# Nanobody variants against a helix and loop of phosphoglycerate mutase

The surface this nanobody covers consists of one face of a helix, the loop that follows it and a short stretch of strand. The helix presents a glutamate among mixed nonpolar and polar side chains, while the loop offers backbone groups for hydrogen bonding. The target is the 2,3-diphosphoglycerate-dependent phosphoglycerate mutase from Lactobacillaceae, an enzyme of glycolysis.

Target sequence: MKTVTVYLVRHGQTYFNRYNRMQGWSDSPLTPKGIADAHTAGKRLQSITFDHCYSSDRGRAIHTAEILLSHNINTHIPFSQTELFREEFYGYFEGEDAGKTWVFAGSSHGTKTYEDIIKEYSLDATKDFLNEVDATGDAESATEYWTRLAKGFKWLREQARDGDKVLMVSHGTTIRSIVDKFGEKKFDIMHSPLNGSITTIQLTEEGITVLDYNNSEGDIPE

Starting nanobody (VHH): EVQLVESGGGLVQPGGSLRLSCAASGFDFSKAYLSWVRQAPGKGLEWIGRIFQYGPTFYNPSLKSLVTISRDNSKNTLYLQMNSLRAEDTATYYCAKIRPGYTAPYNFEGYEYWGQGTTVTVSS

Folding the sequences together gives this model.
């Protein structure tokens, strides 16, 4: 049975993260802290022999991946980008204040924060609530979001060989959503993964297993 | 037309420092991955290091303490700073543009454009 280990890294802190702004397909630069934390993550990963590196095609993910690769002892890691592991698309709300946006999205459902929507409904509901209030229709629904990620996992299984170790730089909600869906309720998804943290999953032809979530200081599974 | 033009070579004493420049044109410099490579007289090509689109660098481990690669996207210029130079650093120094998505530093088939080189001589 083919088994692929994927090391998901959340990109470093950006200015939109610091300003608490909606950042899906929109993009902002890494902060100095974001750059420093990416270097720290790179050092933590430096002895792992990755067979491939991918990032989403957002500049913040590309920049983080470049920093990670600059620390690795293996100088021959192939690196490319994919749109399939982007952050959620927030449509009309891209770049807006996140607190105000989630008040708006949750108001007709009796909630006032992103975390309250997750507690009272689900992480998938946050996607549908935002889609409902986006008059343009552009924000991804939960169905659209998972359709895209399912294509991403199919593509990744097709690219990888048995025993491959894959480094993937992606985004907070994407990593959190994967762990919520496949983590069998064993992990604390009420907290986003920290910027630069490492989440480890295993892909098989039969499914996805979450081995570790939001690792910022501990030993990393190999 | 893609062009890469190295400059800044010359004679330098052992222990000295030198900064080489590579002026680039004919492509989107800000998106490019670039390398420095050298060739000592009578020897093969030796990879020095590379720089990614966003500025992170990766070096030949044997040269890591001696060299620094940087880029200035506003001037479309790649730099190589060399310190504590030794006689064995005498070589022709080339800058090169790496094919997109290619990361193997010692496989020069992935290097799609090369400069004509600038010669550095380290001698008392």
């Amino acid at each position: 049975m083919k088994t692929v280990t994927v090391y998901l890294v959340r990109h470093g802190q950006t200015y939109f993260n610091r300003y608490n702004r909606m950042q899906g397909w929109s993009d902002s630069p890494l902060t100095p802290k974001g750059i420093a934390d990416a270097h720290t993550a790179g050092k933590r990963l430096q002895s792992i022999t990755f067979d491939h590196c991918y990032s989403s095609d957002r500049g913040r993910a590309i920049h983080t991946a470049e920093i990670l690769l600059s620390h690795n002892i293996n100088t021959h890691i192939p690196f490319s980008q994919t749109e399939l592991f982007r952050e959620e698309f927030y449509g009309y709300f891209e770049g807006e204040d996140a607190g105000k946006t989630w008040v708006f999205a949750g108001s007709s459902h009796g909630t006032k924060t992103y975390e309250d929507i997750i507690k009272e409904y689900s992480l998938d509901a946050t996607k549908d609530f935002l889609n409902e209030v986006d008059a343009t229709g552009d924000a991804e629904s939960a169905t659209e979001y998972w359709t895209r990620l399912a294509k991403g996992f199919k593509w990744l299984r097709e690219q990888a060989r048995d025993g491959d170790k894959v480094l993937m730089v992606s985004h907070g909600t994407t990593i959190r959503s994967i762990v919520d869906k496949f983590g069998e309720k064993k992990f604390d998804i009420m907290h986003s993964p920290l910027n630069g943290s490492i989440t480890t999953i295993q892909l098989t032809e039969e499914g996805i297993t979450v081995l570790d979530y939001n690792n910022s200081e501990g030993d990393i599974p190999e | 037309e893609v062009q890469l033009v190295e400059s800044g070579g010359g004679l330098v004493q052992p222990g000295g420092s030198l900064r080489l420049s590579c002026a680039a044109s004919g492509f989107d410099f800000s998106k490019a991955y670039l390398s420095w490579v050298r060739q000592a007289p009578g020897k093969g090509l030796e990879w020095i290091g590379r720089i990614f689109q966003y500025g992170p660098t990766f070096y030949n481990p044997s040269l890591k303490s001696l060299v620094t690669i940087s880029r200035d996207n506003s001037k479309n210029t790649l730099y190589l700073q060399m310190n504590s130079l030794r006689a064995e650093d005498t070589a022709t120094y080339y800058c090169a543009k790496i094919r997109p998505g290619y990361t193997a530093p010692y496989n020069f088939e992935g290097y799609e454009y090369w400069g004509q080189g600038t010669t550095v001589t380290v001698s008392s």

All structures and outcomes here are model predictions, and experiments might show something different. Residues are numbered sequentially along each chain, with no antibody numbering scheme.

At the start, the binder's CDR2 lies across the helix, Y33 of CDR1 hydrogen-bonds to target E66, and CDR3 runs along the target from T75 to F79.

## Round 1: Y54F

Binder Y54, in CDR2, rests against target G59, I62, H63 and E66, with a backbone hydrogen bond to E66. With phenylalanine there, the design ranks about the same, and the start is kept. F54 makes the same contacts, which suggests that the tyrosine hydroxyl adds little.

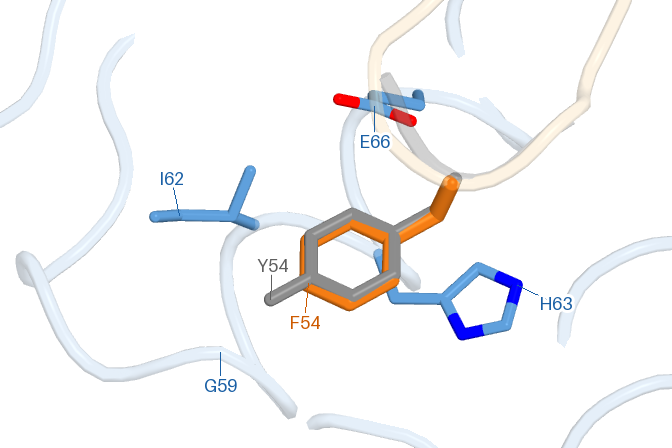
Y54F beside target G59, I62, H63 and E66, with the old side chain in gray, the new one in orange and target residues in blue. Each close-up shows one of several predicted models, with close polar atoms joined by dashes; the discussion ignores those that don't recur across predictions.

## Round 2: F52V

This change puts valine in place of CDR2's F52, whose ring lies on target E66 and L69. The calculation strongly disfavors it, and F52 stays. No reliable pose emerges, so the new contacts are unknown. A short, branched side chain probably cannot span the helix surface that the ring covers.

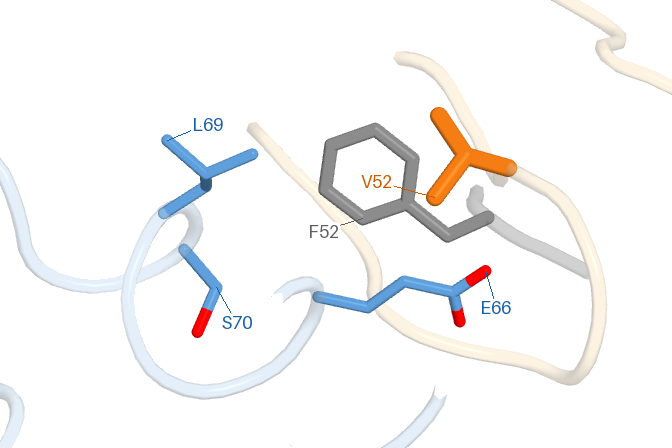
F52V, with the variant laid onto the earlier design's pose, near target E66, L69 and S70.

## Round 3: Y54H

Histidine replaces the binder tyrosine that covers target G59, I62, H63 and E66. The variant ranks lower than the start and is set aside. Its placement on the target is uncertain, but a smaller, more polar ring may suit this patch less well.

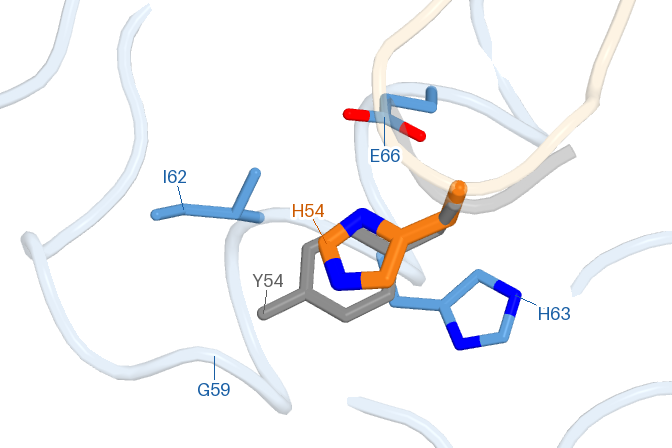
Y54H with target G59, I62, H63 and E66.

## Round 4: F58Q

Binder F58, in CDR2, touches target S70 and T75, where the helix gives way to the loop. Glutamine here is predicted to improve binding greatly, and the variant becomes the best design so far.

Q58 hydrogen-bonds to the backbone of target L69, and binder framework residue W47 now meets target T75. Helix ends often expose backbone carbonyls, so an amide that can donate a hydrogen bond plausibly fits better than a phenyl ring.

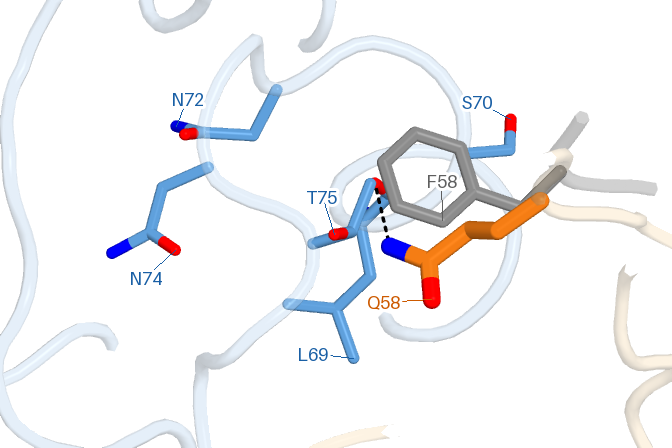
F58Q with target L69, S70, N72, N74 and T75.

## Round 5: Y106D

In CDR3, Y106 both leans on target H76 and hydrogen-bonds to it. Aspartate in its place ranks higher and is carried forward with F58Q. D106 keeps both kinds of contact, so these alone do not explain the gain. A carboxylate may be a better partner for the histidine, especially if the imidazole is partly protonated.

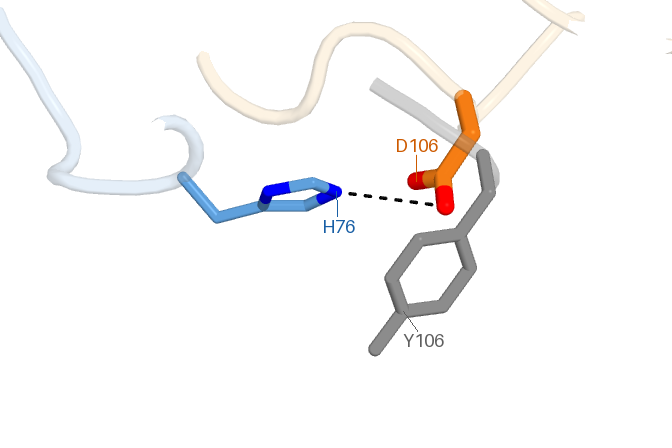
Y106D next to target H76.

## Round 6: Y102F

Binder Y102, in CDR3, only grazes target F79. Removing its hydroxyl leaves the ranking essentially level, and the change is not adopted. F102 brushes target P78 and F79, while binder R50 gains a hydrogen bond to the backbone of target T75 with no clear benefit. The hydroxyl seems dispensable at this peripheral position.

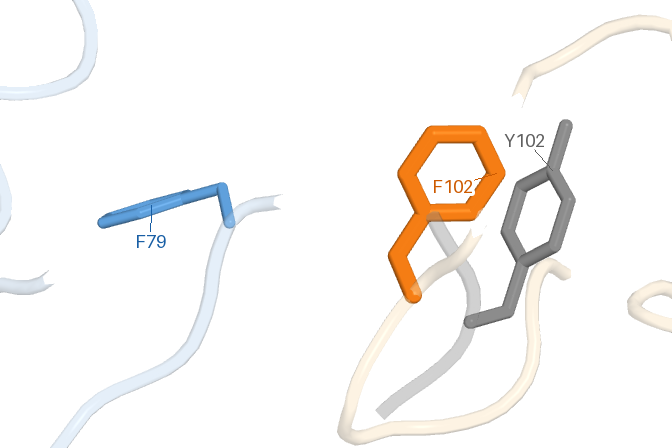
Y102F near target F79.

## Round 7: Y54N

Binder Y54 still covers target G59, I62, H63 and E66 in the best design so far. Exchanging it for asparagine is predicted to impair binding, so tyrosine remains.

N54 adds a hydrogen bond to target E66 but no longer reaches G59 or I62. Elsewhere in the binder, Y33 settles against target E66 and Q53 loses its backbone bond to that residue. The new polar contact apparently does not repay these losses.

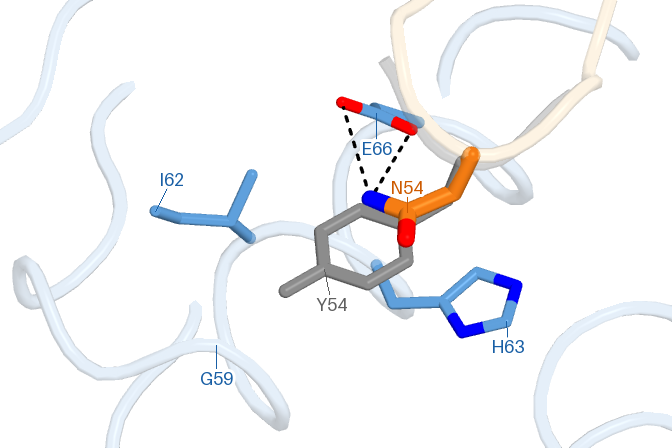
Y54N with target G59, I62, H63 and E66.

## Round 8: Y54H

Histidine again replaces binder Y54 over target G59, I62, H63 and E66, now alongside Q58 and D106. The calculation disfavors the change, and it is dropped. This time there is a pose to inspect: H54 gains a hydrogen bond to target E66 and keeps the other contacts except G59. As with asparagine, coverage of the helix seems to count for more than an extra hydrogen bond.

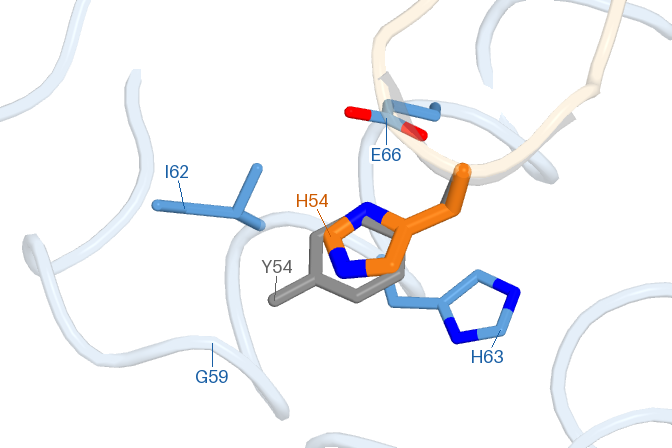
Y54H shown against target G59, I62, H63 and E66.

## Round 9: Y54V

Valine offers a small nonpolar side chain where binder Y54 spans target G59, I62, H63 and E66. It ranks far below the best design so far and is not kept. The model cannot place this variant with confidence. Nonpolar character alone appears insufficient without the reach and flat face of a ring.

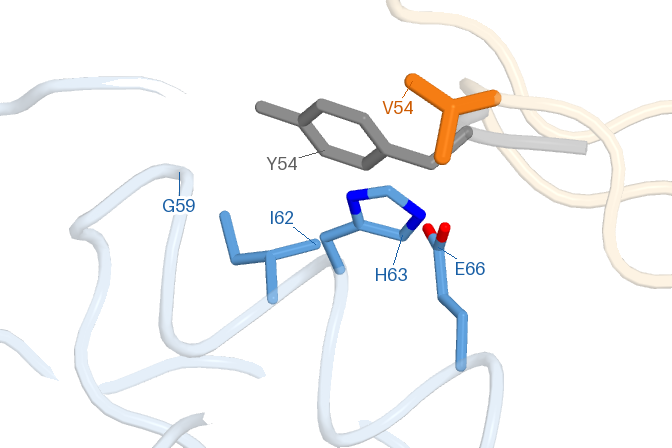
Y54V with target G59, I62, H63 and E66.

## Round 10: Y54S

Serine retains a hydroxyl at binder position 54 and removes the ring that lies on target G59, I62, H63 and E66. The change is predicted to impair binding severely, and Y54 stays.

S54 hydrogen-bonds to target E66 through both backbone and side chain, but its packing shrinks to H63, and binder Q53 loses its backbone bond to E66. Leaving so much of the patch uncovered is the likely cost.

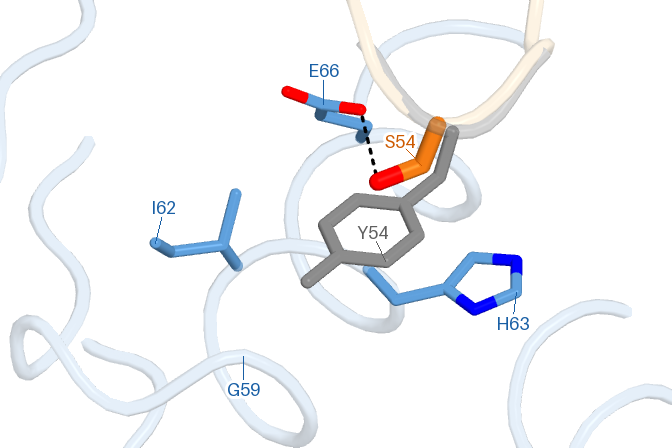
Y54S with target G59, I62, H63 and E66.

## Round 11: T57L

Binder T57, in CDR2, makes only glancing contact with target S70. Leucine ranks lower and is left behind.

L57 is just as marginal to the interface. Binder P61 gains contact with target T75, while binder Y33 and D106 lose their packing against target F79 and H76, respectively. Threonine may help to set the shape of CDR2, so that replacing it shifts contacts farther away.

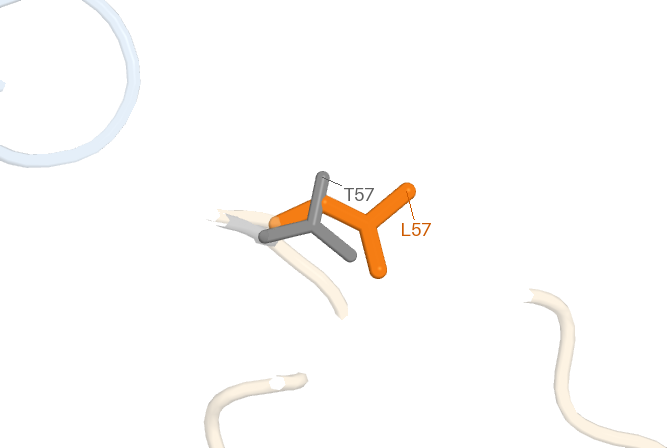
T57L, with no target residue close enough to be drawn.

## Round 12: P105G

In the best design so far, CDR3's P105 sits against target H76. Glycine at this position is favored by the calculation and joins F58Q and Y106D.

G105 only skims target T75, but other contacts rearrange. Binder Y33 gains packing on target E66, binder F52 reaches target S70, and binder R50 hydrogen-bonds to the backbone of target T75. In exchange, binder Q58 loses its bond to the backbone of target L69, and binder D106 its packing on target H76. Removing the rigid proline may let the nanobody seat itself better overall.

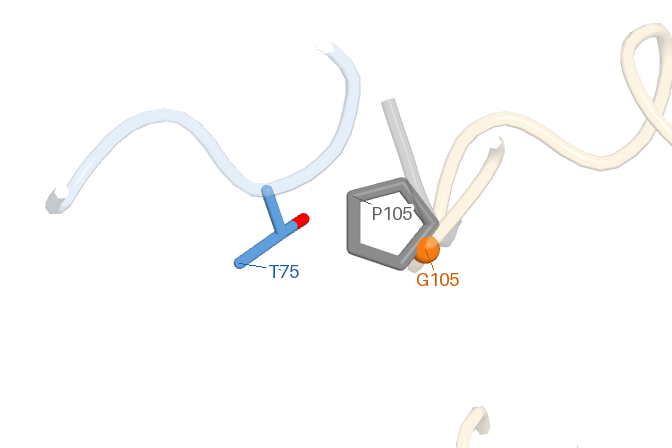
P105G near target T75, with the old binder laid onto the new pose.

## Round 13: N107D

Binder N107, in CDR3, lies against target H76. Aspartate, similar in shape but charged, makes no appreciable difference to the ranking, so N107 is retained. D107 preserves the contact, which may depend more on shape than on charge.

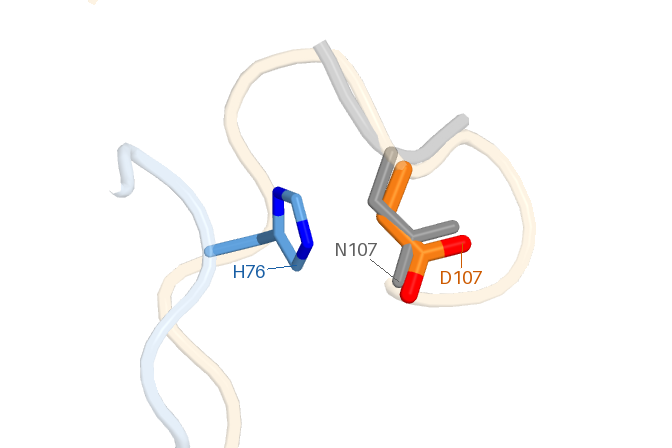
N107D next to target H76.

## Round 14: Y33T

CDR1's Y33 hydrogen-bonds to target E66 and rests on both E66 and F79. With threonine instead, the design ranks far lower, and the change is discarded.

T33 has no consistent contact with the target. Binder F52 parts from target S70 and binder N107 from target H76, although binder T103 gains packing on target I77. Threonine is probably too short to bring its hydroxyl to the glutamate or to bridge helix and strand.

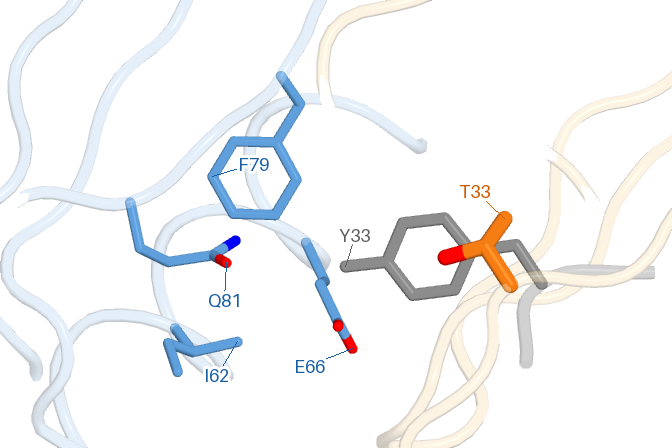
Y33T with target I62, E66, F79 and Q81.

## Round 15: T57V

Valine swaps a methyl for the hydroxyl of binder T57, which scarcely reaches target S70. The change is predicted to impair binding and is not taken up. V57 has the same faint contact, so the interface offers no explanation. Since leucine also ranks lower, the hydroxyl may matter for the binder's own structure or solvation.

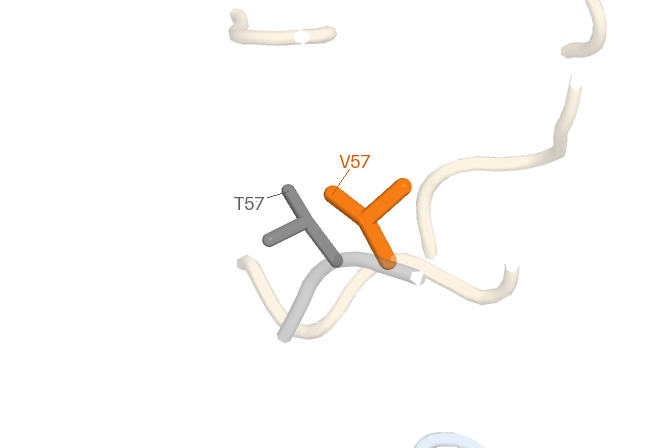
T57V, with no target residue near enough to appear.

## The final design

The best design overall is F58Q + Y106D + P105G, which ranks far higher than the start and has a confidently predicted interface.

Final sequence: EVQLVESGGGLVQPGGSLRLSCAASGFDFSKAYLSWVRQAPGKGLEWIGRIFQYGPTQYNPSLKSLVTISRDNSKNTLYLQMNSLRAEDTATYYCAKIRPGYTAGDNFEGYEYWGQGTTVTVSS

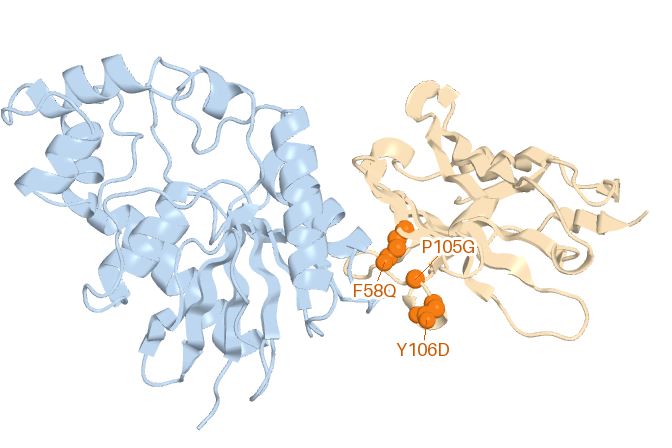
The whole final complex, with the target in pale blue, the binder in pale orange and the side chains that differ from the start as orange spheres.

## What this target wants from a binder

On the helix, the predictions favor large aromatic side chains around target E66. Binder Y33 bonds to that glutamate and reaches target F79, binder F52 covers target E66, L69 and S70, and either tyrosine or phenylalanine at binder position 54 extends to target G59 and I62. The binder's P56 and the backbone of Q53 complete this cluster.

From the helix end through the loop, the predictions favor polar partners. In the final model, binder Q58 bonds to the backbone of target S70 and N72, and binder D106 to target T75 and H76. Binder R50, G101 and T103 engage the target backbone at T75, F79 and I77, respectively. Glycine is preferred to proline at binder position 105.

The calculation disfavors small replacements for the rings at binder positions 33, 52 and 54, histidine at 54, and leucine or valine in place of T57. In these variants, an extra hydrogen bond to target E66 does not make up for lost aromatic coverage of the helix.